# Designing a minibinder for the copper chaperone PCu(A)C

The target is the copper chaperone PCu(A)C from a Gemmatimonadota bacterium.

Target sequence: MKAGWIVVAMASVLLPGCRRAPEVTGASAAVGDVSIRDGVAWGLASSRSSTIGFRATATSADTLIAVESPDGLATLHTTLDGRMVDLTALPVAAGATVVLGGGGAHIMLTEATHGYAAGDSVRIVLQWARSGRVAFSVPLRNYSDASGLLSP

Starting minibinder: GIEEVEVEDAKTDEELFAKLKEELPDAEILEAWLLPPEDEDDPYNYGEAFIRRDGEMYQIKVKIRKKKN

The two are predicted to dock like this:
Amino acid sequence: MKAGWIVVAMASVLLPGCRRAPEVTGASAAVGDVSIRDGVAWGLASSRSSTIGFRATATSADTLIAVESPDGLATLHTTLDGRMVDLTALPVAAGATVVLGGGGAHIMLTEATHGYAAGDSVRIVLQWARSGRVAFSVPLRNYSDASGLLSP
Amino acid sequence: GIEEVEVEDAKTDEELFAKLKEELPDAEILEAWLLPPEDEDDPYNYGEAFIRRDGEMYQIKVKIRKKKN
């Protein structure tokens, strides 16, 4: 075709499913019998901290026993009556899904070298007692989008 | 129990963060965010924050007084 008026490339927003506001999409990862989906973080450019969450499903029972980040200090927490308490472990029963960041347990990244803007990525490493280590990046989003991913 | 803090006229997560730093000088403000508004007639909006004080971390509730125009 020699039609020099194919404007689809110049108006690429007209392709099916293209150029609409992007759906919030979280990261996925897997290691052994653990699969992770809806991985996401939220935080502020003015802050050296962010919160990381995801859904983890274990086909065999496993336990999250450590979290790390090359981007700062990662720690696993839950909240009890307003106090954030360190968790040394988070068990996941066989066939179960746990959600981090949905109002219960979550991962904090603190002491980051700079703040994060929306669209940045946050690196996280998880150590599972049975399944082993997995490293992946999650997108940083504003709180309203991140909380929507992690809602039940 | 849970510490509750009041600030005035924060309309974005960044404004809430900045106002909390002023209001809580003895704490490190780690994160702050606005909650969706539920009632336009409420004289307050609401938010939450993660803070560190004296080596301990807290999730706190924030009341945000609306400014009338």
């Amino acid at each position: 075709m020699k039609a020099g008026w194919i404007v689809v490339a110049m108006a690429s927003v007209l392709l099916p499913g293209c150029r609409r506001a992007p759906e919030v999409t979280g990261a996925s990862a897997a290691v052994g019998d653990v699969s992770i989906r809806d991985g996401v973080a939220w935080g502020l450019a003015s802050s050296r901290s962010s919160t990381i969450g995801f859904r983890a499903t274990a086909t065999s029972a496993d336990t999250l026993i450590a979290v790390e980040s090359p981007d700062g200090l990662a720690t696993l927490h839950t909240t009890l009556d307003g106090r954030m308490v360190d968790l040394t472990a988070l068990p996941v029963a066989a066939g179960a899904t746990v959600v981090l960041g949905g109002g219960g347990a979550h991962i904090m990244l603190t002491e980051a070298t700079h703040g994060y803007a929306a669209g940045d990525s946050v690196r996280i490493v998880l150590q599972w007692a049975r399944s082993g280590r997995v490293a992946f990046s999650v997108p940083l989003r504003n709180y309203s989008d991140a909380s929507g991913l992690l809602s039940p | 129990g849970i510490e509750e803090v009041e600030v005035e006229d924060a309309k974005t997560d960044e404004e809430l963060f900045a106002k909390l730093k002023e209001e809580l000088p003895d704490a490190e403000i780690l994160e702050a965010w606005l909650l969706p508004p539920e009632d336009e007639d409420d004289p307050y909006n609401y938010g939450e924050a993660f803070i560190r004080r004296d080596g301990e971390m807290y999730q706190i509730k924030v009341k945000i007084r609306k400014k009338k125009n």

Every structure and every change in binding described here is a prediction rather than a measurement.

## E31->D

Binder residue E31, on strand 2, hydrogen-bonds to the target's W42 and T51 and rests against S49 and S50. With E31->D, the modelled complex seems about as tightly bound, and the starting design stays.

The shorter aspartate only grazes the target's W42, G43, L44 and T51. Since the hydrogen bonds go at little apparent cost, they probably contribute little overall.

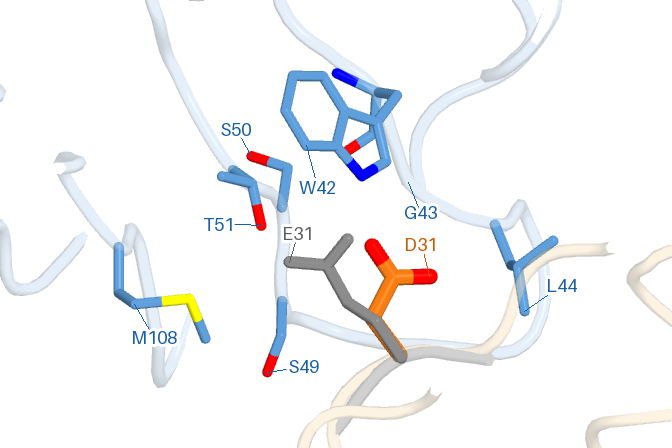
E31->D near target residues W42, S49, S50 and T51, with the old side chain in gray, the new one in orange and the target's residues in blue. Each close-up shows one of several predicted models, with close polar atoms joined by dashes; the text follows the consensus of the predictions, so the two can differ.

## Q59->M

On binder strand 4, Q59 hydrogen-bonds to the target's T79 and pairs backbone to backbone with G82. The Q59->M substitution boosts predicted affinity, and this mutant becomes the best design so far.

Methionine keeps the backbone pairing but gives up the bond to T79, while binder I2 loses touch with the target's D81. These contacts don't explain the gain, though a flexible, nonpolar side chain may be easier to shield from water than an amide.

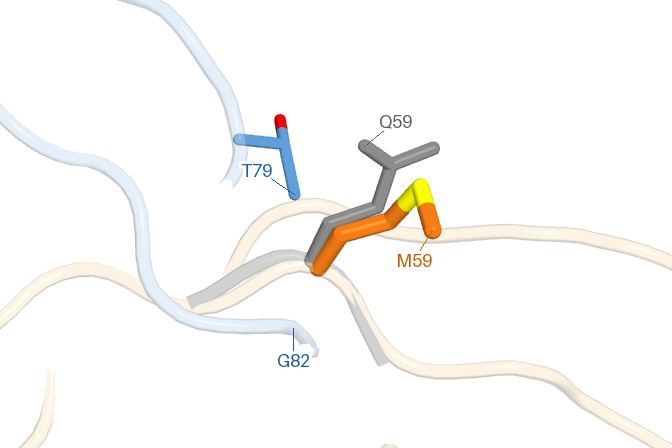
Q59->M beside target residues T79 and G82.

## F17->D

F17, in the binder's helix, lies against L44, S46 and S47 in a target loop. F17->D seems to diminish affinity sharply in the prediction.

Aspartate reaches only L44. Nearby, binder E14 loses its hydrogen bonds to the same loop, and a new contact between binder P36 and the target's Y143 does not compensate. The broad aromatic ring probably helps seat the loop, a job that suits a small, charged group poorly.

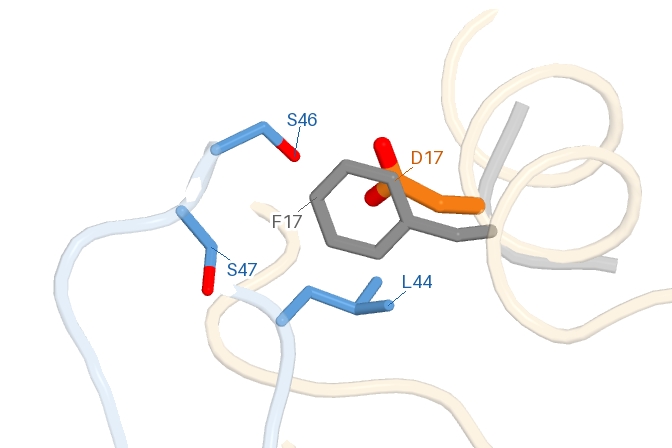
F17->D with target residues L44, S46 and S47.

## E31->D and Y58->E

This mutant shortens binder E31, the partner of the target's W42 and T51, and replaces Y58, which leans on the target's R83. What the pair produces is weaker predicted binding.

D31 still touches W42 and hydrogen-bonds to T51, but E58 only skims G82, R83 and M84. Because E31->D was tolerated in the starting design, suspicion falls on Y58->E. An aromatic face may suit this arginine better than an opposite charge does.

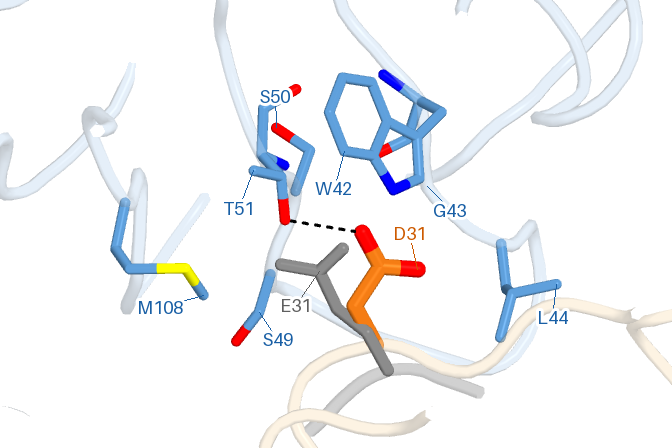
E31->D near target residues W42, S49, S50 and T51.

## I2->S and F17->L

Binder I2 touches the target's G82, while F17 covers L44, S46 and S47. With I2->S and F17->L, the modelled complex seems much more loosely bound.

S2 merely brushes D81 and G82, L17 keeps only L44, and binder E14 loses its bonds to the loop's backbone. Either substitution could contribute, but the resemblance to F17->D suggests that being hydrophobic is not enough at position 17.

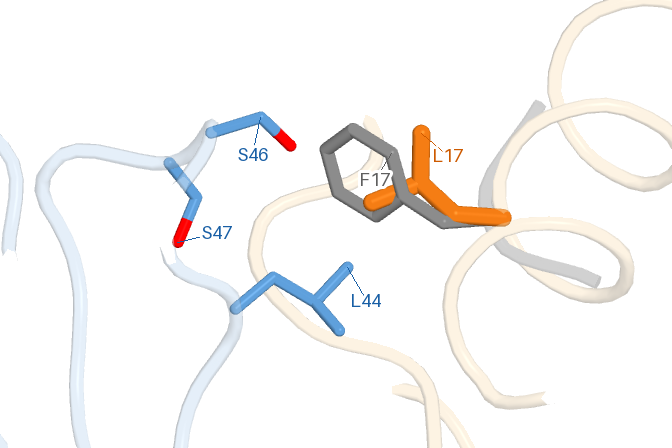
F17->L with target residues L44, S46 and S47.

## E14->A and L34->I

In the binder's helix, E14 rests on the target's L44 and hydrogen-bonds to the A45 backbone and to S46. Binder L34 only grazes the target's Y143. Together, E14->A and L34->I severely compromise predicted affinity.

A14 makes no lasting contact, and I34 stays as peripheral as leucine was. Losing the glutamate's hold on the loop is the visible explanation, although branching closer to the backbone at position 34 could also disturb the binder.

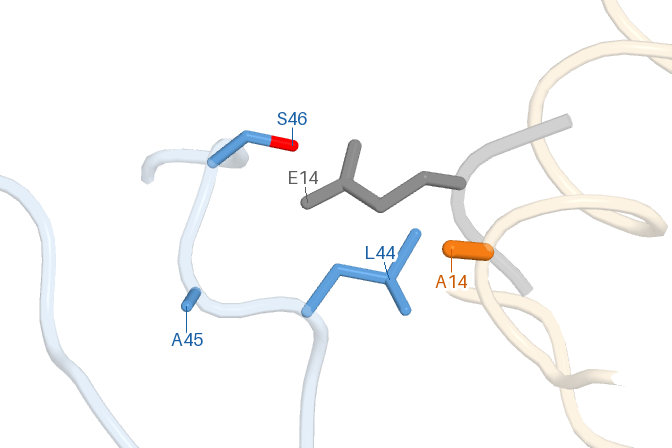
E14->A beside target residues L44, A45 and S46.

## A32->L

A32, on binder strand 2, has just a faint contact with the target's L44. In the prediction, A32->L seems to diminish affinity drastically.

The mutant cannot be placed reliably on the target, so there are no new contacts to interpret. Alanine may occupy a tight space where a larger side chain crowds the target loop or the binder's own core.

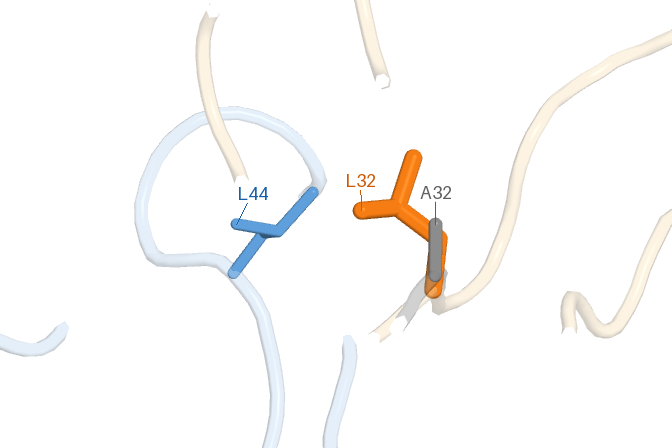
A32->L next to target residue L44.

## I2->H and D13->L

Binder I2 sits against the target's G82, and D13 lightly touches L44 and Y143. What I2->H and D13->L produce is far weaker predicted binding.

No dependable binding arrangement emerges, and the effects cannot be separated. Histidine makes a nonpolar contact more polar, while leucine removes a charge that might stabilize the start of the binder's helix.

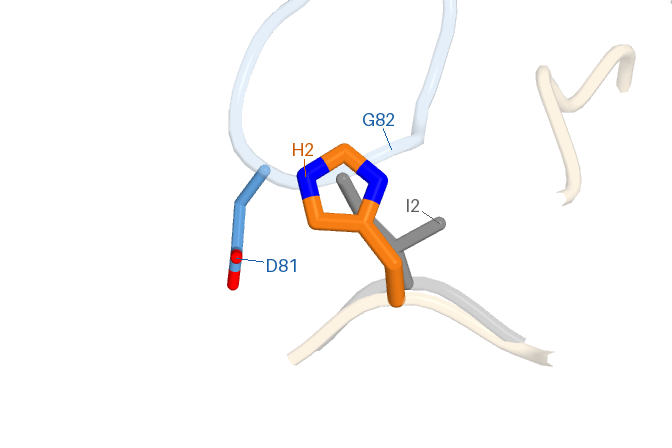
I2->H near target residues D81 and G82, with the mutant laid onto the earlier design's pose.

## L30->F and L34->V

Binder L30 makes a backbone hydrogen bond to the target's S47 and nestles against M108, while L34 sits at the fringe of Y143. With L30->F and L34->V, the modelled complex seems far more loosely bound.

F30 keeps M108 but loses the bond to S47, and V34 remains marginal. Elsewhere, binder M59 meets the target's T79 and I2 leaves G82. The ring may push strand 2 out of position, but both mutants that change L34 fare badly, so that substitution is also suspect.

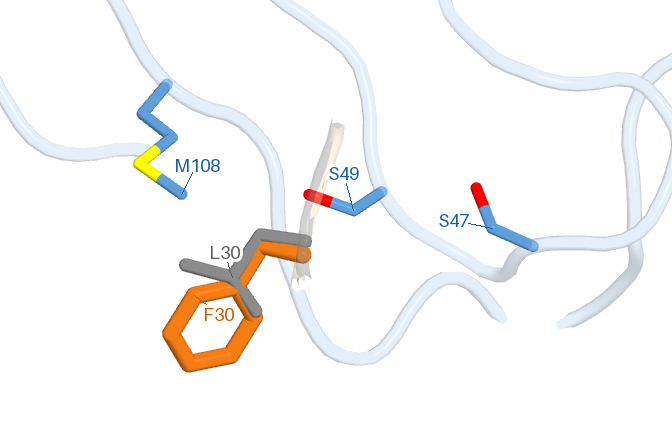
L30->F among target residues S47, S49 and M108.

## T12->S and E31->M

Binder T12 has no persistent contact with the target, whereas E31 hydrogen-bonds to W42 and T51. The T12->S and E31->M substitutions roughly spare predicted affinity, and the Q59->M mutant remains the best design so far.

S12 also stays clear of the target. M31 trades hydrogen bonds for packing against W42, S49, S50, T51 and M108, which again suggests that this site does not need a charge.

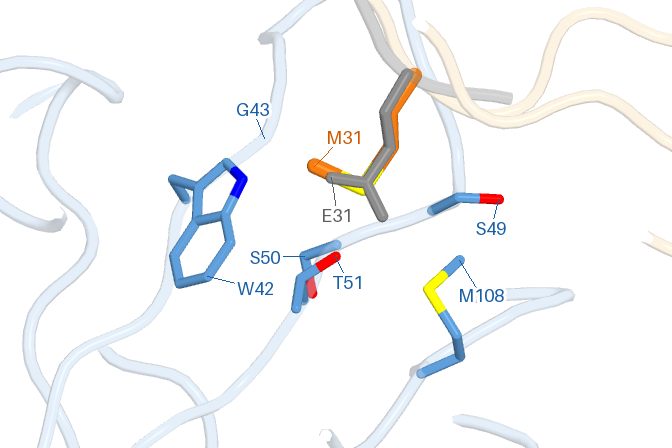
E31->M with target residues W42, S49, S50, T51 and M108.

## M57->W

On binder strand 4, M57 lies against the target's H77 and M84 and pairs with the M84 backbone. M57->W seems to lower affinity in the model.

Tryptophan keeps all of this and also reaches M108 and T110, so the contacts alone don't account for the loss. A rigid, bulky ring may fit this surface less comfortably than flexible methionine, even while touching more of it.

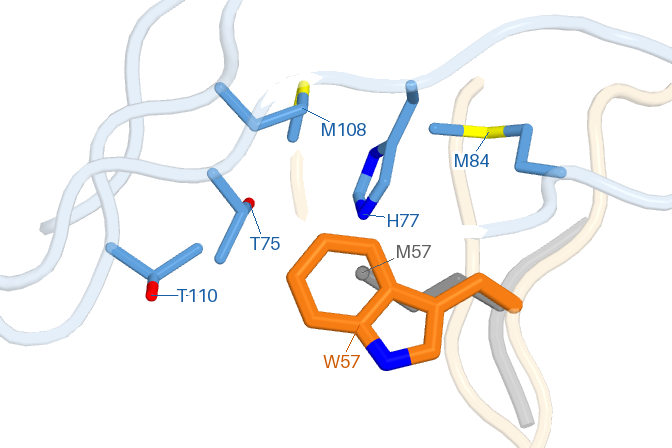
M57->W against target residues H77, M84, M108 and T110.

## F50->Y and R52->I

On binder strand 3, F50 fits against the target's M84, H106 and M108, and R52 just reaches T110. What F50->Y and R52->I produce is much weaker predicted binding.

Y50 keeps the phenylalanine's partners and adds T51. I52 has no stable contact, and binder F17 slips off the target's S46. With the aromatic packing preserved, losing the long, charged arginine is a plausible cause, though this pair cannot establish that.

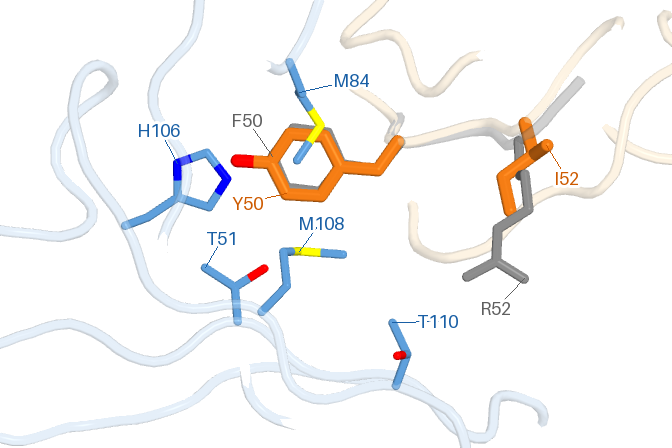
F50->Y and R52->I near target residues T51, M84, H106, M108 and T110.

## M59->R

Binder M59 holds the target's G82 through backbone pairing. With M59->R, the modelled complex seems more loosely bound.

Arginine pairs with G82 in the same way and gains no other steady partner. Since methionine also outperforms glutamine here, the site may favor a nonpolar side chain over one that must shed bound water.

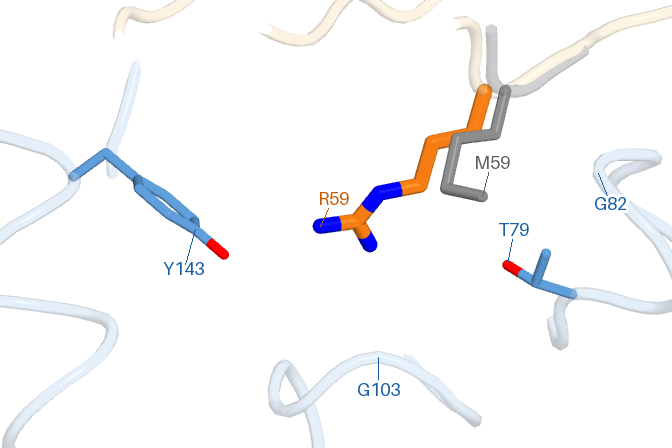
M59->R near target residues T79 and G82.

## E31->N and F50->Y

Binder E31 bonds to the target's W42 and T51, while F50 sits against M84, H106 and M108. The E31->N and F50->Y substitutions boost predicted affinity. Both join M59 in the new best design so far.

N31 hydrogen-bonds to T51 and the W42 backbone, and Y50 extends the ring's contacts to T51, although binder E14 loses its bond to the S46 backbone. Asparagine's amide can donate to a backbone carbonyl, which a charged carboxylate cannot. Neither substitution appears alone, so the credit is shared, but tyrosine's presence here makes R52->I the likelier cause of the earlier drop.

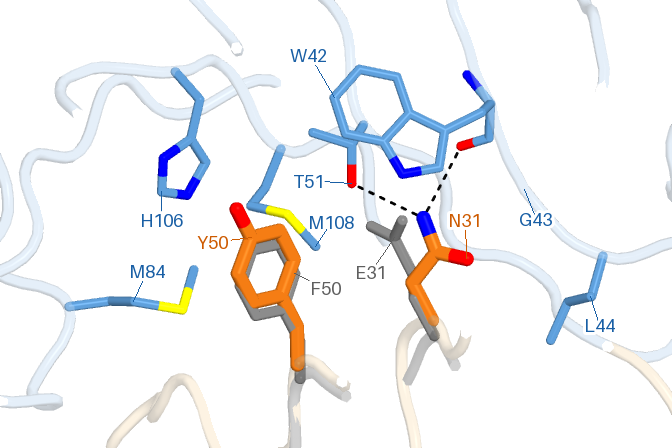
E31->N and F50->Y with target residues W42, T51, M84, H106 and M108.

## A32->W

Binder A32 is still only in glancing contact with the target's L44. In the prediction, A32->W seems to diminish affinity greatly.

Tryptophan reaches the target's S47, but binder F17 loses L44 and L30 loses S49. Taken with A32->L, this suggests that bulk here displaces more useful contacts around it.

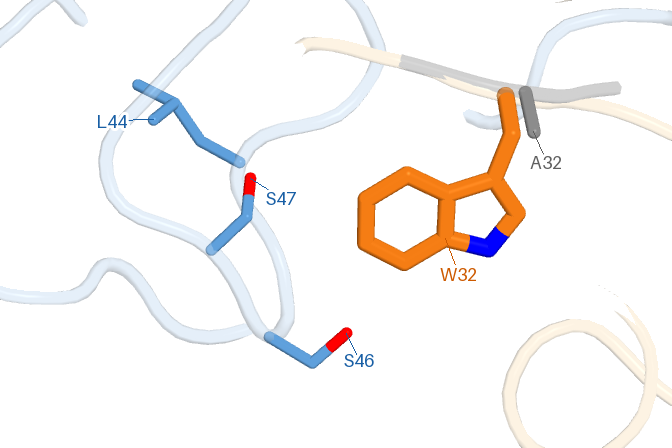
A32->W beside target residues L44, S46 and S47.

## F17->I and N31->D

Binder F17 rests on the target's L44 and S47, and N31 bonds to T51 and the W42 backbone. What F17->I and N31->D produce is far weaker predicted binding.

The prediction settles on no trustworthy complex. Aspartate removes a hydrogen-bond donor, but it was tolerated in the starting design, whereas every mutant lacking F17 does badly. The missing ring is probably the larger problem.

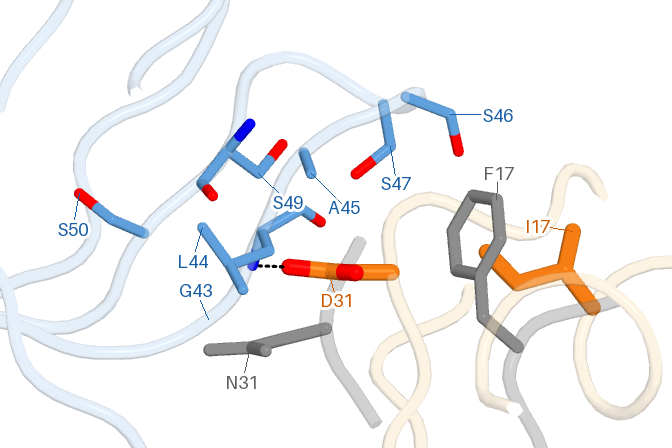
F17->I and N31->D along the target loop containing L44, S46 and S47.

## What this target wants from a binder

The best design overall carries E31->N, F50->Y and Q59->M. It is predicted to bind far better than the starting design, with a confidently modelled interface.

Final minibinder: GIEEVEVEDAKTDEELFAKLKEELPDAEILNAWLLPPEDEDDPYNYGEAYIRRDGEMYMIKVKIRKKKN

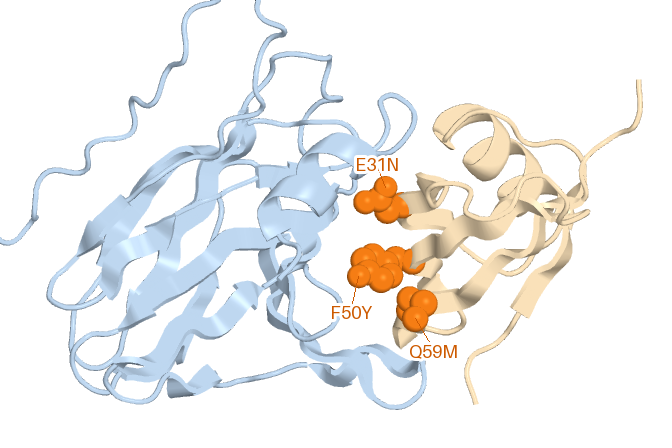
The final complex, with the target in pale blue, the binder in pale orange and the side chains that differ from the start as orange spheres.

Against the target loop from L44 to S47, the predictions favor phenylalanine at binder position 17 and a small alanine at 32. They also support keeping E14 on L44 and L30 bonded to S47, though that evidence comes from paired substitutions. Position 31 tolerates varied chemistry, and the best result pairs asparagine there with tyrosine at 50, whose ring covers the target's T51, M84, H106 and M108. Binder W33 adds contacts with the target's W42 and Y143.

Binder strand 4 pairs with the backbone of the target's G82 and M84, and the predictions prefer methionine at both 57 and 59. The target's R83 meets binder Y58 and forms a salt bridge with E56.

The predictions argue against bulk at 32 or 57, arginine at 59 and removing the ring at 17. Less directly, they caution against replacing I2, L34, R52 or Y58. Across these models, touching more of the target matters less than preserving the fit around its loop and strands.